Researcher: The target is an actinomycete nucleotidyl transferase of the AbiEii/AbiGii toxin family, and the binder is a nanobody.

Target sequence: MARTRTPRQALGEHFAEKLHALTRDYGDWPNTRVKDLVDLVLLIENGLAPDGELVDVCRHVFTVRATHALPEEIPDLPPRWDIDYPTQAQGLTNVPADLSSALGFVRDFWQRTIACDHGGRERH

Starting nanobody: QVQLVESGGGLVQAGGSLRLSCAASGFDSDDAVGGWYRQAPGKEREFVAAIAWSGGITYYADSVKGRFTISRDNAKNTVYLQMNSLKPEDTAVYYCAVPVEDYSSPRGYSEYWGQGTQVTVSS

Backbone model:
């Protein structure tokens, strides 16, 4: 079905869903969402803005899914992804080749995005 | 609707081999992962192996590394577990499991399970 939302809103929704899937606790099943990190990098590079609209979209998605809180910081990822991530990034020219660089890129973007949420009003 | 059909269980002597199959239908996410759990009598269900539908990244419990190999045939939407060098402690009901991204559901994904197939390893 065609969406009623703009292309920019679609990018924000994809980001929010990938962020949710990446940061979810899968219980005794391993976190296999290595490709979601690649996709987050690509979404950012495809023009997603770190703004209050994105924060609102992410908050909405995490509220609807109700599995865990919207993270203030993206957590450390499984150590074996040092091996698994380069395999998924292979052949992509605009994607960092190593896990540490990709995670840092997405973390920096997320920190800038979260900073747009009420400008630090969390402390009153 | 997601459906899982398991096959390949049976009785085998220690040191032998079996190949389990899990044919899946009713989903179209290339972010899906397929895999296997097992449950021995009186024990909790434990993770065995998993493989991503796309990309082919594999995951194994330490107890089966080097003996079991998980693979997939995307044309048939089927996941295979090749079990070699079987031991009596591998005796269990083996369950196919497919956690699927499902953004129409409140949780954002759904877990689907087969009915289980018995593997019995005798000395």
């Amino acid at each position: 079905m065609a969406r009623t939302r703009t292309p920019r809103q679609a990018l924000g929704e994809h980001f929010a869903e990938k962020l949710h899937a990446l940061t979810r606790d899968y219980g005794d099943w391993p976190n296999t969402r290595v490709k979601d990190l690649v996709d987050l990098v690509l979404l950012i590079e495809n023009g997603l803005a770190p703004d209050g609209e994105l924060v609102d979209v992410c908050r909405h998605v995490f509220t609807v899914r109700a599995t865990h809180a919207l993270p203030e910081e993206i957590p450390d990822l499984p150590p074996r992804w040092d091996i698994d991530y380069p395999t998924q990034a292979q052949g992509l020219t605009n994607v960092p080749a190593d896990l540490s660089s990709a995670l840092g890129f997405v973390r920096d973007f997320w920190q800038r995005t979260i900073a747009c949420d009420h400008g630090g009003r969390e402390r009153h | 609707q997601v459906q899982l059909v398991e096959s390949g269980g049976g009785l085998v002597q220690a040191g032998g081999s079996l190949r389990l199959s899990c044919a899946a239908s009713g989903f179209d996410s290339d972010d899906a992962v397929g895999g296997w759990y097992r449950q021995a009598p009186g024990k909790e269900r434990e993770f065995v192996a998993a493989i991503a539908w796309s990309g082919g990244i594999t995951y194994y419990a330490d107890s089966v590394k080097g003996r079991f190999t998980i693979s997939r045939d995307n044309a048939k939407n089927t996941v295979y577990l090749q079990m070699n060098s079987l031991k009596p402690e591998d005796t269990a009901v083996y369950y196919c499991a497919v956690p699927v991204e499902d953004y129409s559901s409140p949780r954002g994904y759904s877990e689907y399970w087969g009915q289980g197939t018995q593997v019995t390893v005798s000395s």

Where does it sit?

Modeller: Over the target loop containing Trp29, Pro30, Thr32 and Arg33, reaching the helical Arg65 and Arg80. Numbering runs sequentially along each chain, without antibody conventions. Every structure and binding outcome here is computed, not measured.

Researcher: Would aspartate 31 to serine, glycine 55 to proline and tyrosine 59 to glutamate mature the nanobody's affinity?

Modeller: No, they erode predicted affinity, and the candidate has no reliable placement. Originally, CDR1's Asp31 pairs with target Lys18 and Lys35, while in CDR2 Gly55 makes no steady contact and Tyr59 rests against target Pro30, Thr32 and Arg80. Losing that ring may hurt, but no substitution is isolated.

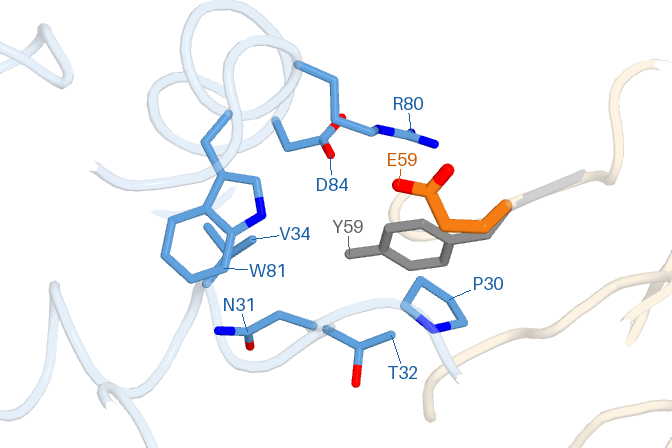
Tyrosine 59 to glutamate, overlaid on the earlier pose near target Pro30, Thr32 and Arg80, with the old side chain gray, the new orange and the target blue. Only one of the repeated predictions is pictured each time, with dashes for its possible hydrogen bonds; some don't hold up in repeat predictions, and the text doesn't count them.

Researcher: What's your verdict on aspartate 31 to glutamate, glycine 35 to methionine and proline 99 to valine?

Modeller: A predicted hindrance, again without a dependable pose. CDR1's Gly35 grazes target Trp29 and CDR3's Pro99 lies against it, so methionine might crowd that ring. Glutamate keeps position 31's charge but lengthens its reach.

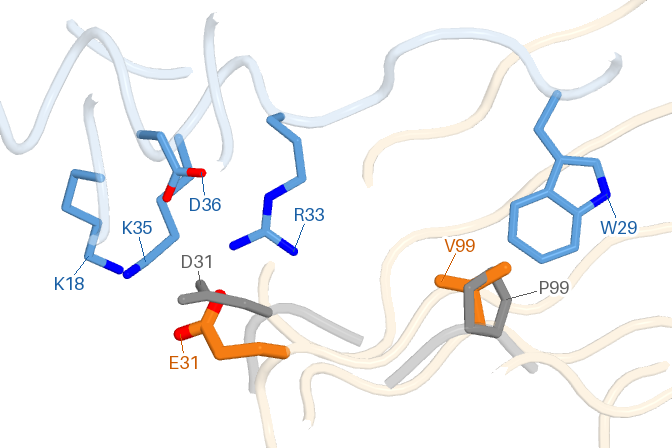
Aspartate 31 to glutamate and proline 99 to valine, near target Lys18, Trp29 and Lys35.

Researcher: Is binding enhanced by tyrosine 109 to aspartate?

Modeller: Yes, predicted binding is enhanced, making this the working design. The CDR3 tyrosine leans on target Arg24 and Tyr26; aspartate instead forms a salt bridge with Arg24. That seems to outweigh losing backbone hydrogen bonds from nanobody Tyr103 and Ser105 to target Arg65.

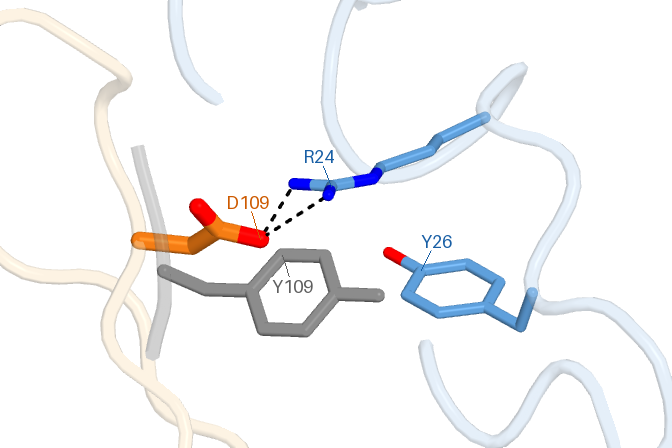
Tyrosine 109 to aspartate, beside target Arg24 and Tyr26.

Researcher: What happens with aspartate 28 to threonine and aspartate 109 to tyrosine?

Modeller: Predicted binding gets weaker. Nanobody position 28 makes no steady contact either way. Tyrosine regains contact with target Arg24 and the Arg65 bonds return, but the salt bridge goes, which is the likelier cause.

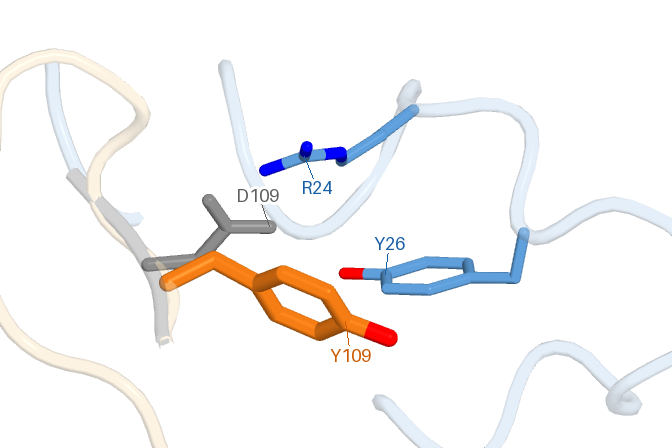
Aspartate 109 to tyrosine, beside target Arg24 and Tyr26.

Researcher: Would valine 33 to asparagine with isoleucine 57 to arginine count as affinity-maturing?

Modeller: No, predicted affinity erodes sharply, leaving the pose uncertain. CDR1's Val33 touches target Thr32, and CDR2's Ile57 lies along target Asp84 and Gln88. Arginine might be repelled by the target's nearby Arg80, though either substitution could be responsible.

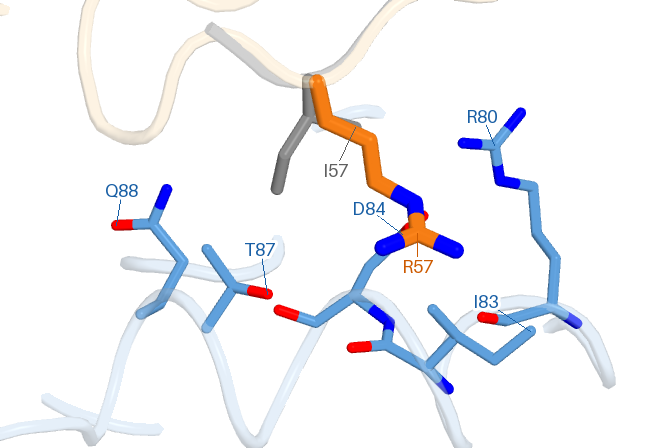
Isoleucine 57 to arginine, overlaid on the earlier pose near target Arg80, Asp84 and Gln88.

Researcher: Help or hindrance: valine 33 to aspartate, proline 99 to arginine and glutamate 101 to aspartate?

Modeller: A large predicted help, and all carry forward. The pose shifts. Nanobody Asp33 adds a hydrogen bond to target Thr32 and contacts Trp29, against which Arg99 replaces proline. In CDR3, Glu101 bridges target Arg33 and Arg65, whereas the shorter aspartate keeps only Arg33. The backbone bonds to Arg65 return. A better overall fit seems likely, with the credit undivided.

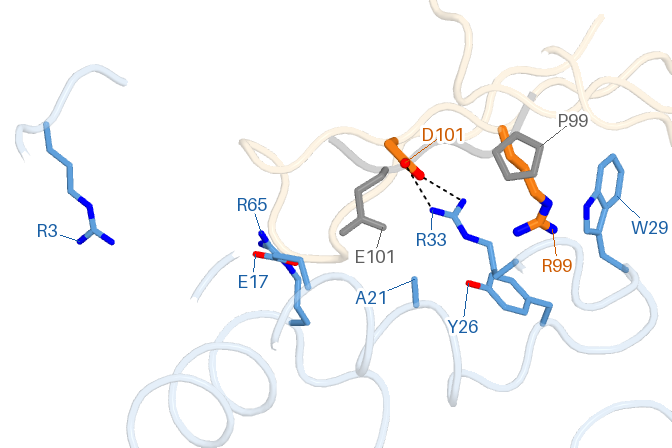
Glutamate 101 to aspartate and proline 99 to arginine, near target Trp29, Arg33 and Arg65.

Researcher: Does glycine 108 to tryptophan enhance binding?

Modeller: No, it's diminished in the prediction. This CDR3 glycine only brushes target Arg65. Tryptophan presses against it, but neighbouring Arg107 loses its backbone bond to target Arg24, suggesting that the bulk disturbs the loop.

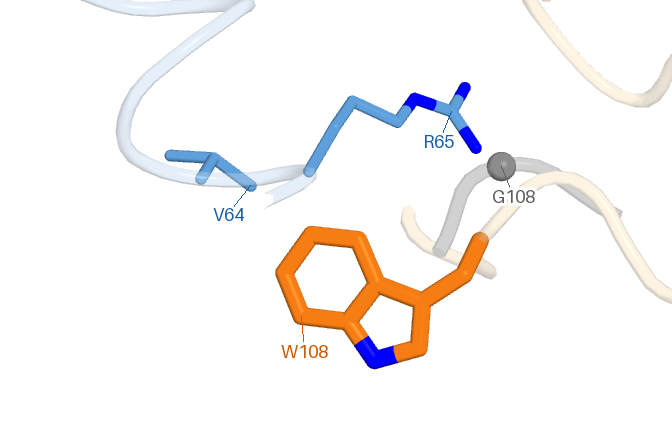
Glycine 108 to tryptophan, beside target Val64 and Arg65.

Researcher: What if we go with aspartate 33 to valine, glycine 34 to alanine and arginine 107 to serine?

Modeller: Binding is expected to weaken. Valine still touches target Trp29 and Thr32 but cannot hydrogen-bond through its side chain, a plausible cost. CDR1's position 34 loses its faint Trp29 contact. Serine keeps the backbone bond to target Arg24 but leaves Thr67, and framework contacts around Trp29 rearrange.

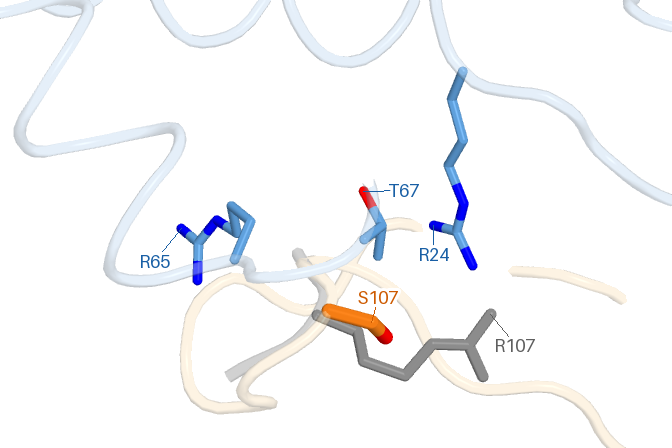
Arginine 107 to serine, near target Arg24, Arg65 and Thr67.

Researcher: Is aspartate 101 to glycine affinity-maturing?

Modeller: No, computed affinity falls steeply. The salt bridge to target Arg33 dwindles to a glancing contact. With nothing else substituted, this argues strongly for the carboxylate, though glycine may also loosen CDR3.

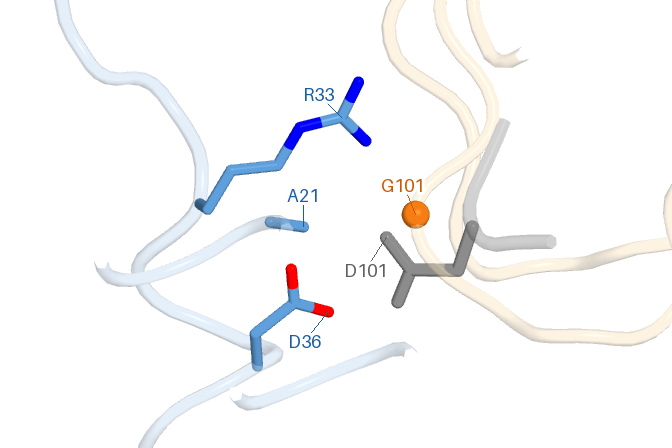
Aspartate 101 to glycine near target Arg33 and Asp36, with the old binder overlaid on the new pose.

Researcher: Your verdict on proline 106 to arginine?

Modeller: A hindrance, by prediction. The CDR3 proline's backbone bonds to target Arg65, while arginine rests on Val64 instead. Nanobody Asp102 gains a backbone bond to Arg65, but Tyr103 loses its own and Arg107 lets go of target Arg24. Proline probably helps shape this loop.

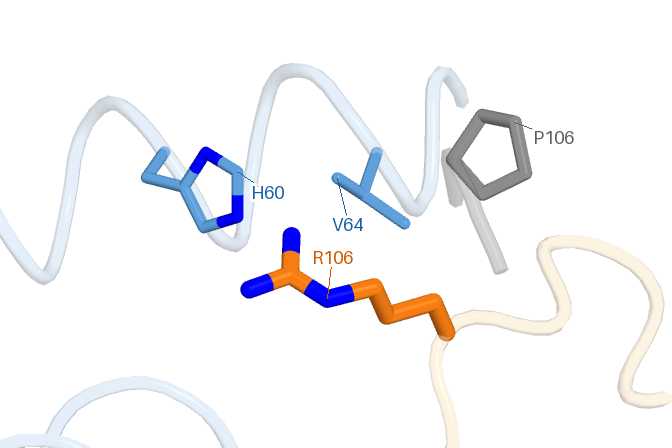
Proline 106 to arginine near target His60 and Val64, with the old binder overlaid on the new pose.

Researcher: Is binding enhanced by serine 105 to tryptophan?

Modeller: No, predicted binding is greatly diminished. Serine's backbone bond to target Arg65 disappears, and tryptophan finds no steady partner. Nanobody Asp101 gains a bridge to target Lys18, but Asp33 leaves Trp29 and Thr32, so the disturbance apparently spreads beyond CDR3.

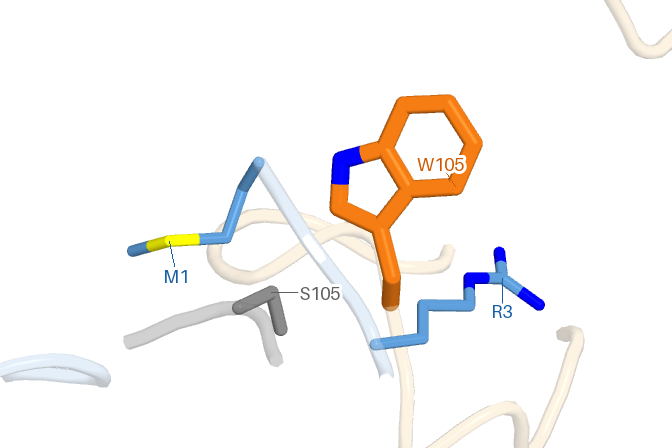
Serine 105 to tryptophan near target Met1 and Arg3, with the old binder overlaid on the new pose.

Researcher: What happens with glycine 55 to asparagine and arginine 107 to serine?

Modeller: Predicted binding improves, and this becomes the working design. Where glycine has no steady contact, asparagine's amide hydrogen-bonds to target Gln88. Serine gives up contact with target Arg24 and Thr67, but removes a positive charge beside Arg24. Nanobody Asp33 also gains a hydrogen bond to Trp29. Either substitution may contribute.

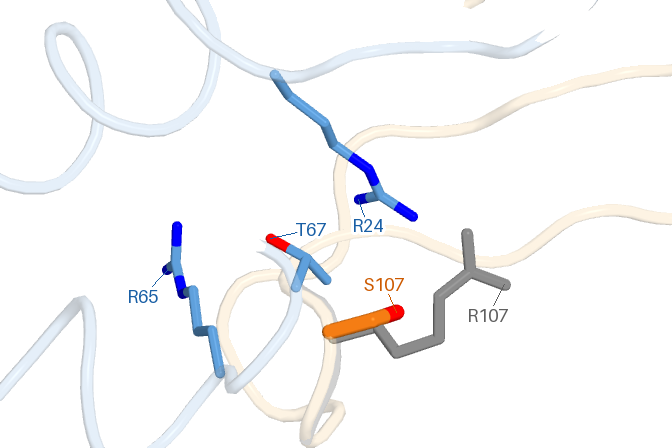
Arginine 107 to serine, near target Arg24, Arg65 and Thr67.

Researcher: Would glycine 34 to alanine, valine 100 to isoleucine and aspartate 109 to tyrosine mature affinity?

Modeller: No, predicted affinity stays about flat, so they aren't kept. Position 34 still skims target Trp29, and CDR3's position 100 stays unengaged. Nanobody Asp109 no longer holds its salt bridge in the working design, so tyrosine, which touches and hydrogen-bonds to target Arg24, may now sacrifice little.

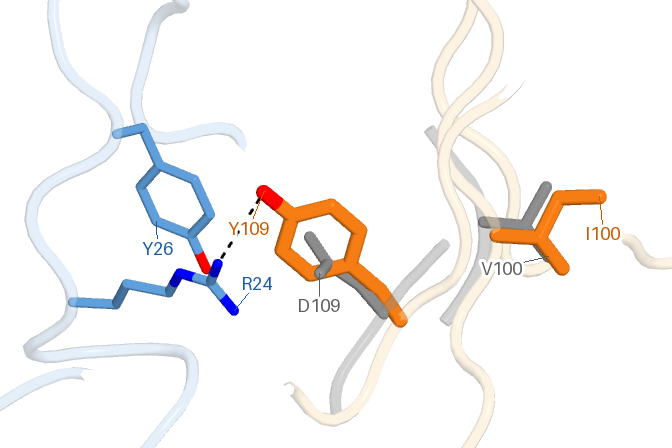
Aspartate 109 to tyrosine and valine 100 to isoleucine, with target Arg24 and Tyr26.

Researcher: Does alanine 50 to tryptophan help, hinder or neither?

Modeller: It's predicted to hinder badly. Both residues at this CDR2 position contact target Trp29 and Pro30, but with tryptophan, nanobody Asp33 loses Trp29 while Glu111 and Trp113 pick it up. The bulky ring probably displaces the target loop from its seat.

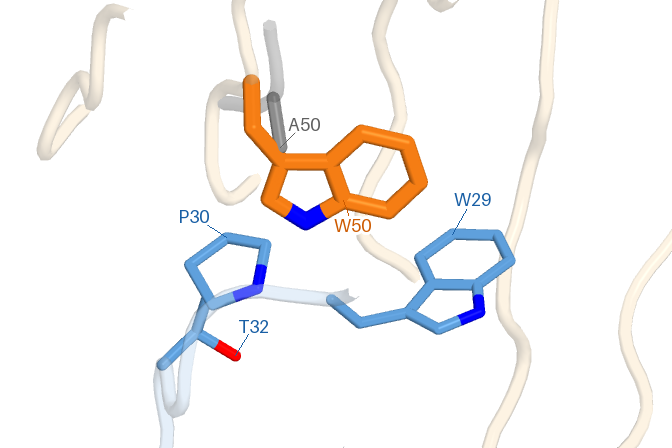
Alanine 50 to tryptophan, beside target Trp29, Pro30 and Thr32.

Researcher: Do threonine 58 to glutamine and tyrosine 59 to isoleucine enhance binding?

Modeller: No, predicted binding is much diminished, with no trustworthy pose. CDR2's Thr58 bonds through its backbone to target Arg80, and Tyr59 spans Pro30, Thr32 and Arg80. Both candidates lacking that tyrosine lose their placement, which implicates the ring without isolating it.

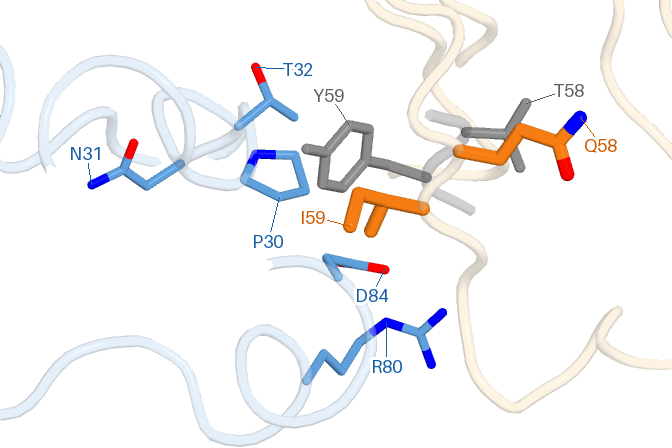
Tyrosine 59 to isoleucine and threonine 58 to glutamine, near target Pro30, Thr32 and Arg80.

Researcher: What about glycine 34 to alanine alone?

Modeller: Predicted binding is roughly unchanged, and glycine stays. Either residue just grazes target Trp29. Some contacts elsewhere fade, including nanobody Asp33's hydrogen bond to Trp29, apparently at little cost.

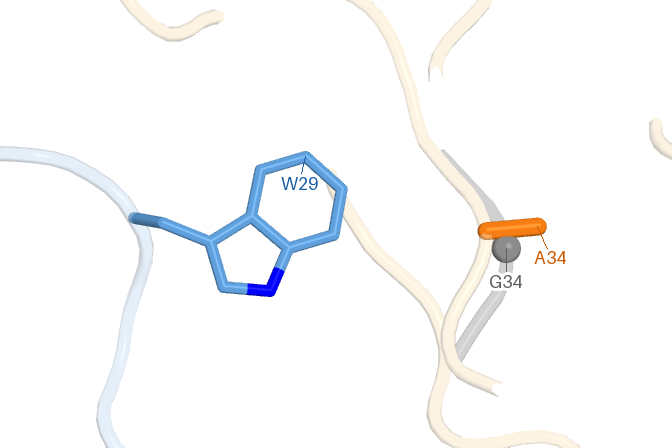
Glycine 34 to alanine, beside target Trp29.

Researcher: Would serine 29 to alanine with arginine 99 to aspartate be affinity-maturing?

Modeller: No, modelled affinity erodes severely. Nanobody position 29, in CDR1, has no steady contact either way. Aspartate escapes the like charge of target Arg24 and bridges to Arg33, but abandons Tyr26 and Trp29. Arginine's long side chain against those rings seems worth more than the charge match.

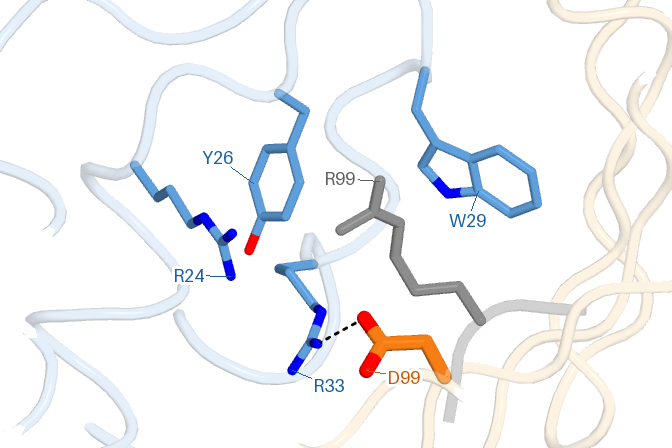
Arginine 99 to aspartate, among target Arg24, Tyr26, Trp29 and Arg33.

Researcher: Which design comes out best overall?

Modeller: The one carrying Asp33, Asn55, Arg99, Asp101, Ser107 and Asp109. It has a confidently modelled interface and is predicted to bind far better than the start.

Final sequence: QVQLVESGGGLVQAGGSLRLSCAASGFDSDDADGGWYRQAPGKEREFVAAIAWSNGITYYADSVKGRFTISRDNAKNTVYLQMNSLKPEDTAVYYCAVRVDDYSSPSGDSEYWGQGTQVTVSS

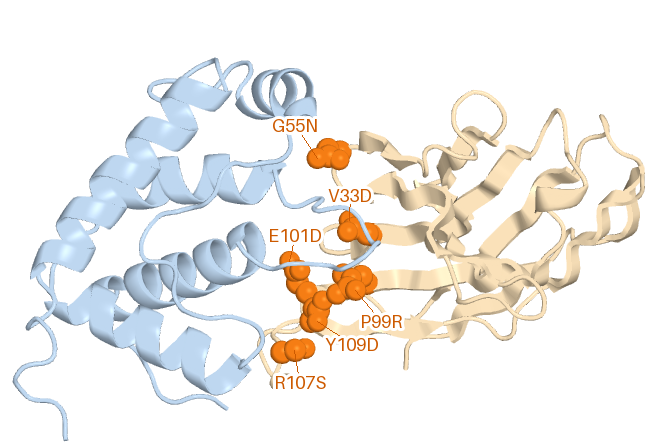
The final complex, with the target pale blue, the binder pale orange and side chains differing from the start as orange spheres.

Researcher: So what does this target want from a binder?

Modeller: The predictions favor a snug cradle for target Trp29, built from nanobody Tyr37, Phe47, Ala97, a small Ala50 and a long Arg99. They favor an acid at 101 facing target Arg33, and probably Asp33 hydrogen-bonding to target Thr32. In CDR2, they support an aromatic at 59 across target Pro30 and Arg80, with Ile57 against Asp84 and Asn55 bonding to Gln88, though none of these is varied alone. The value of an acid at 109 appears to depend on the surrounding design.

They disfavor tryptophan at nanobody positions 50, 105 and 108, arginine in place of Pro106, and trading contact with the target's aromatic rings at 99 for another salt bridge.